# A nanobody against a bacterial DUF4286 protein

## The starting design and its footprint

The starting design is a nanobody (VHH) of 120 residues, modelled against a bacterial DUF4286 domain-containing protein.

Target: MILYNVTVSIDASIEENWLNWMRQKHINDVLNTGCFKEARLSRVNGEEEGGVTYAITYFAPTVDLYEEYQKEHAIVLQQEHTELFGGKFAAFRTILNVIEEFKR

Starting design: QWQLVESGGGLVQAGGSLRLSCTASGFTFSRVDFGWYRQTAGNEREWVALINPYGDTIYADSVKGRFTISRDNAKNTVYLQMNSLKPEDTAVYYCTALDNRPGPPETRYWGQGTPVTVSS

Backbone model:
């Protein structure tokens, strides 16, 4: 399983609009590509002047599905985000291979 | 130092064609997204076309069917073929690169722009 984690620092002035759009549209559009089985939206705790940071973690069952997302879908979905919020965010991406899950 | 240099702009009659070029240096050219934006005086930059490392493209509705973006990885060059030009296409055209690969922070780079004038 691949975790595609997108950390986004956004300008505080757009936080409400960005969260509404993410929760109501964008995350569902990413899931509807069929490349990810779930997503997790988290607020990154910490002090940040003028901005807030969120992490969206998308769970891809296989590396092939993650690569399909990047090839076929990412450019359109990332451009939609840029059109709405460009100049007001910075993004950082991490790809994690799940080695083992631990449960109590 | 990463740089993008546009060329190929100029004056053209309505209905005519131009081919813009953007040469990139200091990039891993084959691994980043490229695109074109344009700007008229007093307005924000407007996206025109984007191309990913795999050759997949998207276009603004206003240019679909008339403009074609392409890339030549061997020459580190991105092209914008502009056909059936209209006076409304008059703008300064900017090449852009987006490095959104995992690991480093996402970074967007801009060229200096090449002016295009379409006369009626």
């Amino acid at each position: 399983m691949i975790l595609y984690n997108v950390t986004v620092s956004i300008d505080a002035s757009i936080e409400e609009n960005w969260l509404n759009w993410m929760r109501q549209k964008h995350i569902n559009d990413v899931l509807n590509t069929g490349c990810f089985k779930e997503a997790r939206l988290s607020r990154v705790n910490g002090e940040e002047e003028g901005g807030v940071t969120y992490a969206i973690t998308y769970f891809a069952p296989t590396v092939d599905l993650y690569e399909e997302y990047q090839k076929e879908h990412a450019i359109v979905l990332q451009q939609e985000h840029t059109e709405l919020f460009g100049g007001k965010f910075a993004a950082f991406r991490t790809i994690l291979n799940v080695i083992e899950e631990f449960k109590r | 130092q990463w740089q993008l240099v546009e060329s190929g702009g100029g004056l053209v009659q309505a209905g005519g064609s131009l081919r813009l070029s953007c040469t990139a240096s200091g990039f891993t050219f084959s691994r980043v997204d490229f695109g074109w934006y344009r700007q008229t005086a007093g307005n924000e930059r407007e996206w025109v076309a984007l191309i990913n490392p795999y050759g997949d493209t998207i276009y603004a509705d206003s240019v679909k069917g008339r403009f074609t973006i392409s890339r030549d990885n061997a020459k580190n060059t991105v092209y914008l073929q502009m056909n059936s030009l209209k006076p409304e296409d008059t703008a300064v055209y900017y090449c852009t690169a987006l490095d959104n690969r995992p690991g480093p922070p996402e970074t967007r780079y801009w060229g200096q722009g090449t002016p295009v004038t379409v006369s009626s």

Residues are numbered sequentially along each chain, without an antibody numbering scheme. Every structure, and every verdict on whether binding rises, falls or holds, comes from computation rather than measurement.

The nanobody covers two surfaces. Its CDR2 loop and framework residue Trp47 lie against a helical stretch of the target, from Lys71 to Glu83. Its CDR3 loop runs beside a target strand, from Ala91 to Ile95. Each trial makes one replacement in the parent sequence, meaning the best design so far, and is compared with it.

## CDR3 and the target strand

Binder Pro104 only grazes the target's Phe92. What does P104R do?

The predicted effect is positive, and Arg104 enters the parent sequence. It makes only light contact with target Ala91, Phe92 and Arg93, while binder Trp47 loses a hydrogen bond to target Glu83. These contacts do not explain the gain.

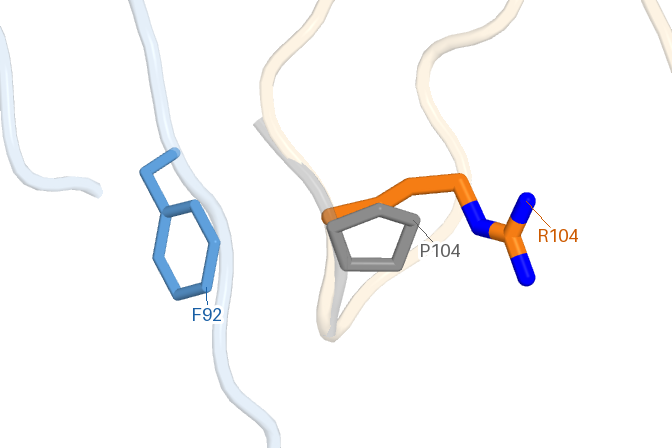
P104R is shown beside target Phe92, with the old side chain gray, the new one orange and target residues blue. Each close-up shows one of several predicted models, with close polar atoms joined by dashes; the text counts only contacts that most of the models share.

Binder Glu106 rests against target Ala91, shares a backbone hydrogen bond with it, and forms a salt bridge with target Arg93. How does E106Y fare?

It ranks far worse. Tyr106 keeps the backbone bond, hydrogen-bonds to target Thr82 and lies against Phe89, Ala91 and Arg93. However, the salt bridge is gone, and binder Pro105 loses contact with target Phe92. The bulky ring may displace the loop, at a cost its new contacts cannot repay.

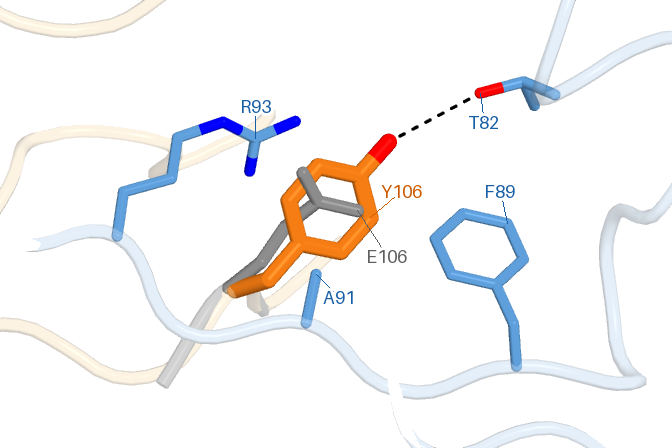
E106Y is shown with target Thr82, Phe89, Ala91 and Arg93.

The backbone of binder Gly103 hydrogen-bonds to that of target Arg93. What follows from G103P?

Predicted binding is far weaker, and the variant cannot be placed reliably on the target. Proline has no amide hydrogen to donate and restricts backbone angles, either of which could disrupt pairing with the strand.

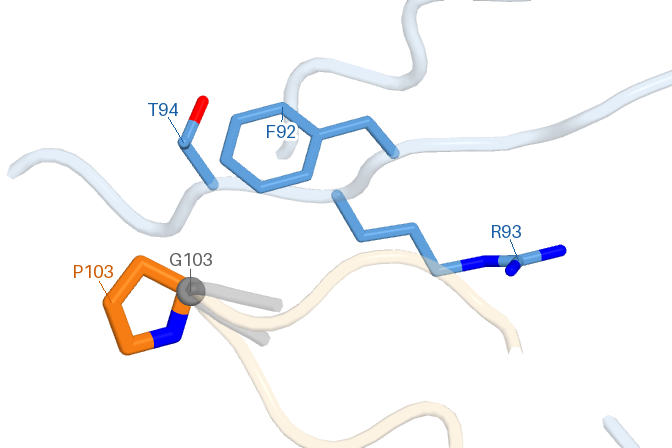
G103P is shown with target Phe92, Arg93 and Thr94.

## Side chains facing helix and strand

In CDR2, binder Leu50 sits against target Ile75 and Gln79. What is the effect of L50I?

Affinity is expected to stay about the same, and the parent sequence keeps leucine. Ile50 meets the same target residues, suggesting that either branching pattern supplies a suitable hydrophobic surface.

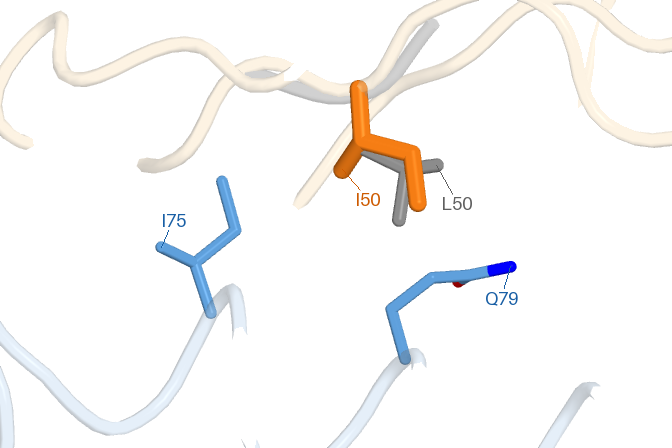
L50I appears beside target Ile75 and Gln79.

Back in CDR3, binder Glu106 pairs with the backbone of target Ala91 and the charge of Arg93. What happens with E106R?

The predicted effect is strongly negative, and no dependable model of the complex emerges. A plausible cause is that a long, positive side chain now faces the target's positive Arg93, turning attraction into repulsion.

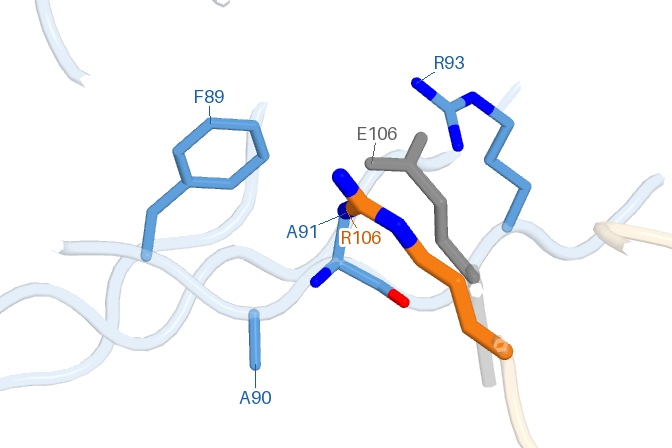
The E106R variant is laid onto the earlier design's pose, with target Phe89, Ala90, Ala91 and Arg93.

Binder Gly103 meets target Arg93 through its backbone alone. Where does G103Y rank?

It ranks about level with the parent sequence, so glycine stays. Tyr103 preserves the backbone bond, leans on target Thr94 and hydrogen-bonds to the backbone of Ile95, with no evident net benefit. Taken with the proline result, this suggests that the position has room for a large side chain as long as the backbone can still pair.

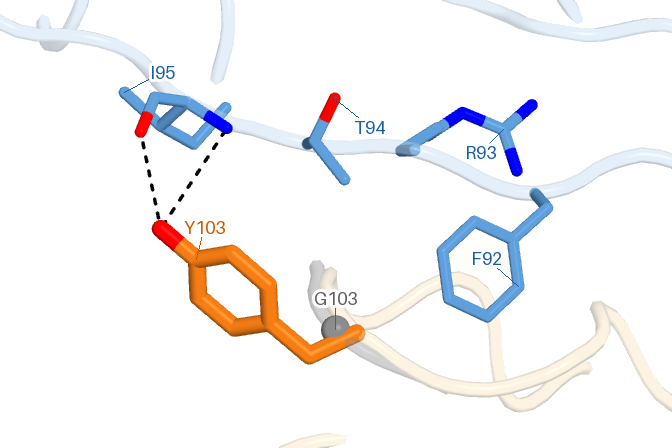
G103Y is drawn with target Phe92, Arg93, Thr94 and Ile95.

## CDR2 along the helical surface

Binder Ile58 nestles against target Ile75, Val76 and Gln79. How does I58Y compare?

This replacement is expected to reduce affinity. Tyr58 still touches Ile75 and Val76 but loses Gln79, while binder Asp33 gains contact with target Ile75. A flat ring probably fits this patch less closely than a branched aliphatic side chain.

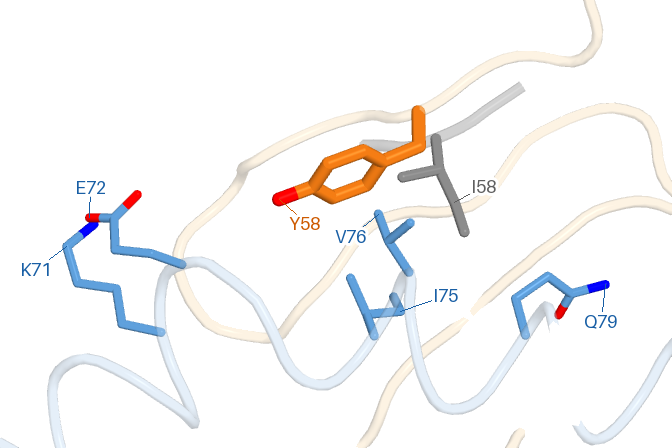
I58Y is shown among target Lys71, Glu72, Ile75, Val76 and Gln79.

Binder Tyr54 lies against target Lys71. What comes of Y54R?

Predicted binding is weaker. Arg54 still contacts Lys71 but brings a positive charge close to it, and binder Asn52 loses its hydrogen bond to that lysine's backbone. Repulsion, the missing bond and the loss of the ring may all contribute.

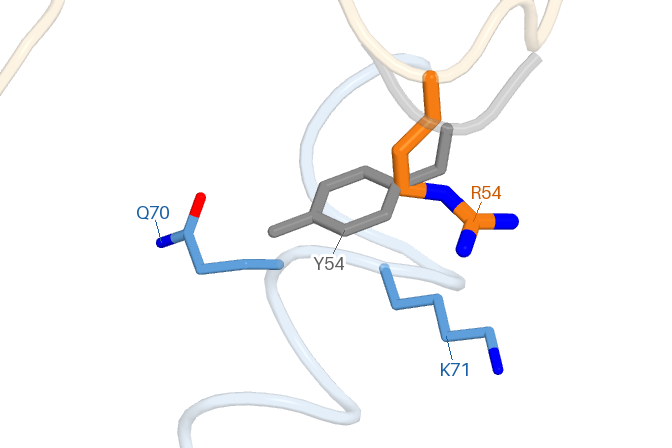
Y54R appears beside target Gln70 and Lys71.

Y54Q exchanges the same binder tyrosine, next to target Lys71, for a neutral amide. What is the result?

The variant ranks worse. Gln54 maintains contact with Lys71 and brings no like charge, so repulsion cannot be the whole story at this position. Tyrosine's broad face probably suits the lysine better.

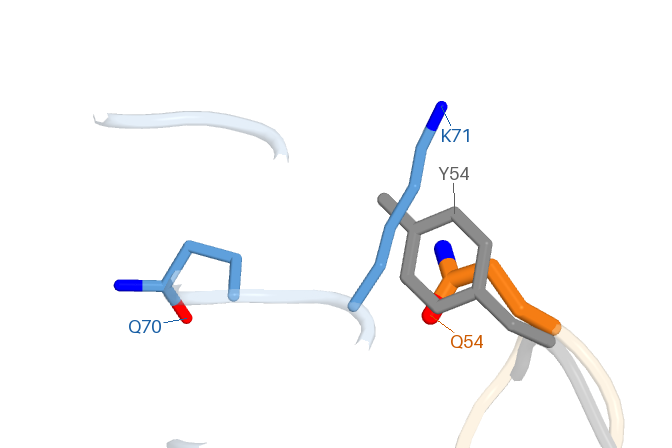
Y54Q is drawn with target Gln70 and Lys71.

Binder Asn52 hydrogen-bonds to the backbone of target Lys71 and touches Ile75. What does N52W do?

It is expected to reduce affinity greatly. The modelled placement is too uncertain for new contacts to be read. Tryptophan is probably too large to reproduce the short amide's approach to the target backbone.

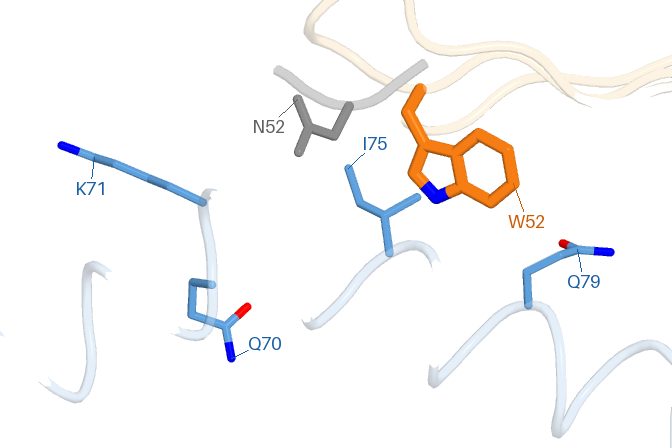
N52W is shown with target Gln70, Lys71, Ile75 and Gln79.

## Positions across the three loops

In CDR1, binder Arg31 has no consistent contact with the target. How does the charge reversal R31E fare?

Predicted binding is stronger, and Glu31 joins Arg104 in the parent sequence. The glutamate has no consistent target contact either, so direct interactions cannot account for the result. A longer-range electrostatic effect or a change within the nanobody is possible.

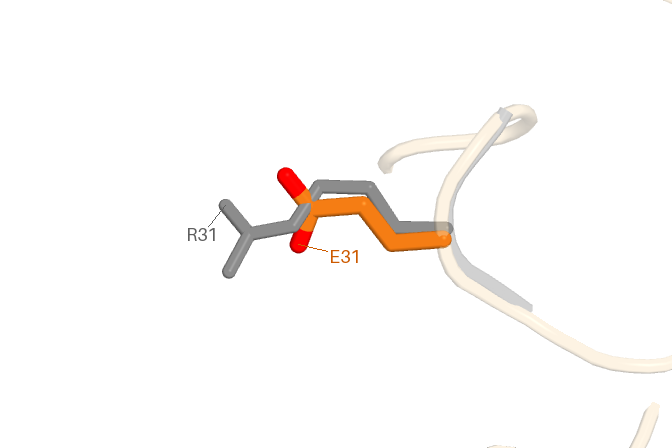
R31E is shown with no target residue near enough to be drawn.

Y54I puts an aliphatic side chain where binder Tyr54 meets target Lys71. What follows?

The predicted effect is negative, although Ile54 still touches Lys71. Charged, polar and aliphatic replacements all fall short here, which points to the aromatic ring as the useful feature. Such a ring can cover lysine's hydrocarbon chain and interact favorably with its charge.

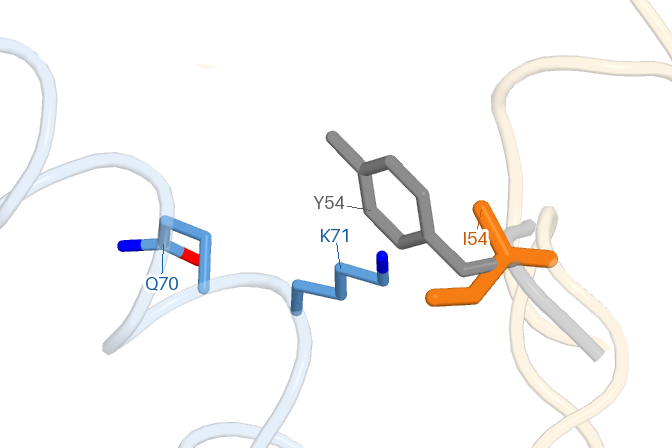
Y54I appears with target Gln70 and Lys71.

In CDR3, binder Arg108 only brushes target Gln79 and Thr82. Where does R108S rank?

It ranks worse. Ser108 has no persistent target contact, and the binder's framework residue Tyr37 loses a hydrogen bond to target Gln79. Arginine may help position its neighbors, contributing more than its own light contacts suggest.

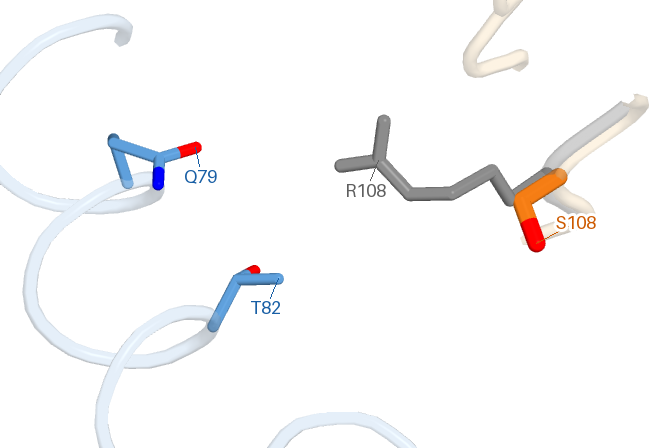
R108S is drawn beside target Gln79 and Thr82.

Binder Glu106 contacts target Ala91 and forms the salt bridge to Arg93. What happens when E106Q makes it neutral?

Predicted binding is essentially unchanged, and the parent sequence retains glutamate. Gln106 keeps the contact and backbone bond with Ala91, and it hydrogen-bonds to Arg93. The negative charge therefore seems dispensable. What glutamate and glutamine share, unlike tyrosine and arginine, is a moderately sized side chain that readily accepts a hydrogen bond from Arg93.

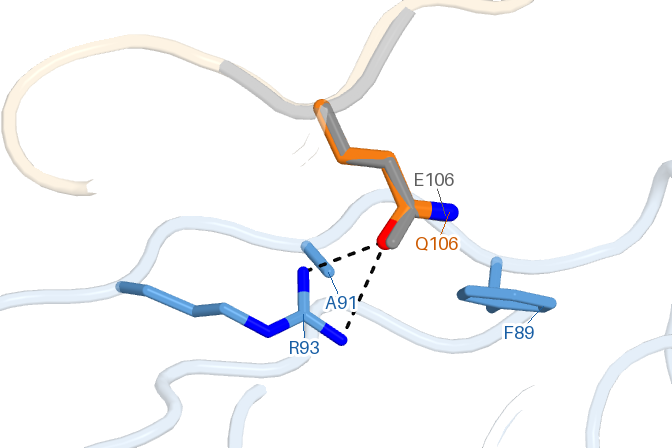
E106Q is shown with target Phe89, Ala91 and Arg93.

## CDR2 around target Glu72 and Ile75

Binder Asp56 lies near target Glu72, which is also negative. What is the effect of D56K?

The replacement is expected to enhance affinity, and the parent sequence now carries Lys56 along with Glu31 and Arg104. The lysine only skims target Lys71, Glu72, Ile75 and Val76. With no salt bridge evident, relief of repulsion is the likeliest explanation.

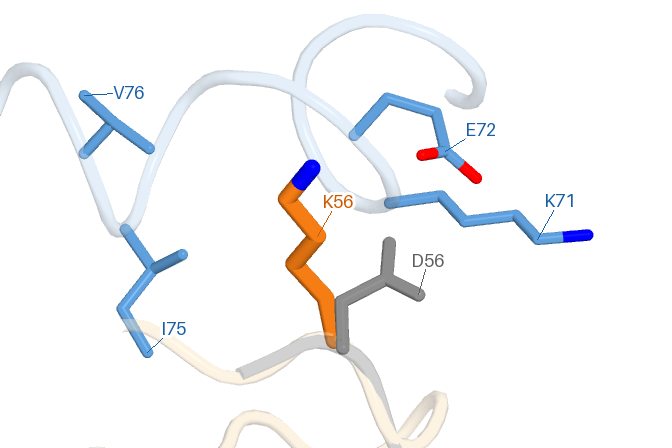
D56K appears among target Lys71, Glu72, Ile75 and Val76.

Binder Ile58 spans target Ile75, Val76 and Gln79. How does I58Q compare?

Predicted binding is weaker, and Gln58 retains only Val76 of those partners. Like tyrosine, it covers less of the patch, supporting the idea that isoleucine's shape and hydrophobicity both matter.

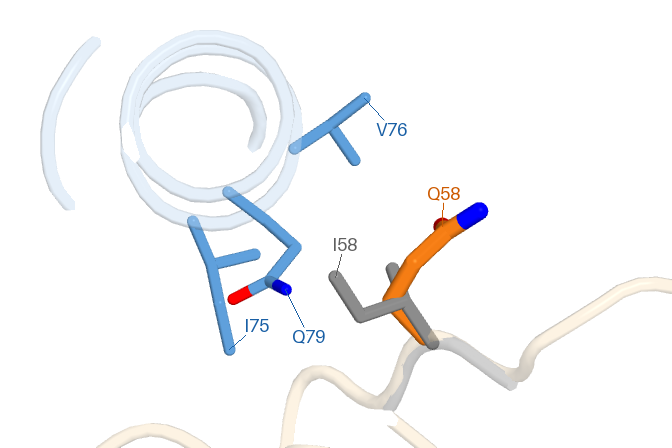
I58Q is drawn with target Ile75, Val76 and Gln79.

Binder Asn52 sits against target Ile75 while bonding to the backbone of Lys71. What comes of N52Y?

It ranks far worse. Tyr52 touches both residues but loses the hydrogen bond, and a new bond from binder Lys56 to the backbone of target Glu72 does not compensate. As with tryptophan, a large ring appears unable to stand in for a compact, precisely placed amide.

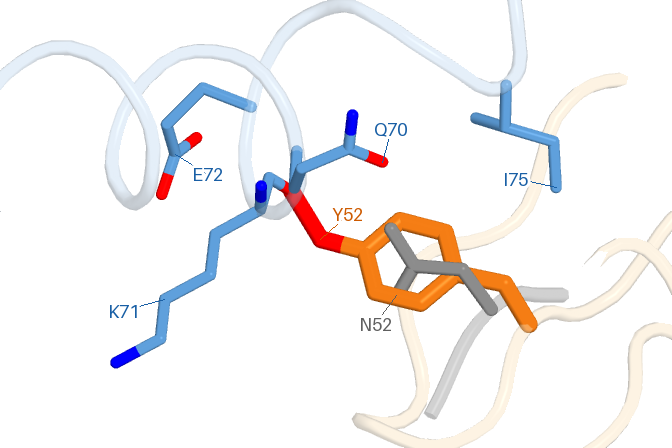
N52Y is shown with target Gln70, Lys71, Glu72 and Ile75.

## The whole interface

The best design in the series combines R31E, D56K and P104R. It ranks far better than the starting design, and its interface is predicted with confidence.

Final design: QWQLVESGGGLVQAGGSLRLSCTASGFTFSEVDFGWYRQTAGNEREWVALINPYGKTIYADSVKGRFTISRDNAKNTVYLQMNSLKPEDTAVYYCTALDNRPGRPETRYWGQGTPVTVSS

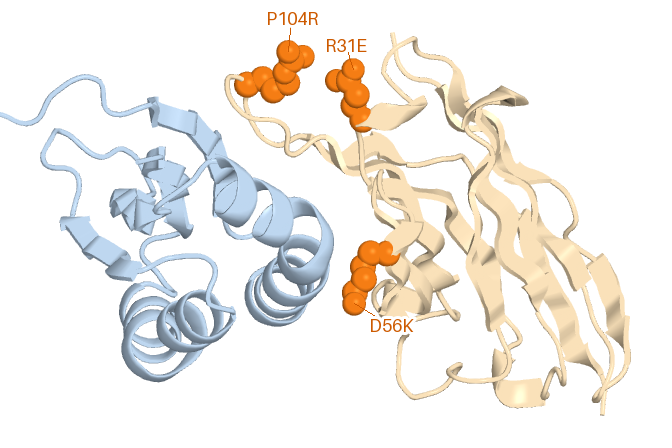
The final complex is shown with the target pale blue, the binder pale orange and the side chains that differ from the start as orange spheres.

On the helical surface, the predictions favor branched hydrophobic side chains over target Ile75, Val76 and Gln79: leucine or isoleucine at binder position 50, and isoleucine at 58. Target Lys71 is best served by binder Asn52 at its backbone and aromatic Tyr54 alongside. Binder Trp47 against target Gln79 and Glu83, and binder Asn100 bonded to target Gln78, complete this side, though neither is varied.

Along the strand, the predictions favor backbone pairing from binder positions 103 and 106 to target Arg93 and Ala91, respectively. Glycine or tyrosine serves at 103, and glutamate or glutamine at 106. Binder Pro102 and Pro105, also untested, cover target Ile95 and Phe92. Outside the main contacts, the preferred binder residues are Glu31, Lys56, Arg104 and Arg108.

The predictions disfavor large rings at binder position 52, loss of the ring at 54, tyrosine or glutamine at 58, proline at 103, tyrosine or arginine at 106, and serine at 108. They also argue against placing like charges beside target Lys71, Glu72 or Arg93.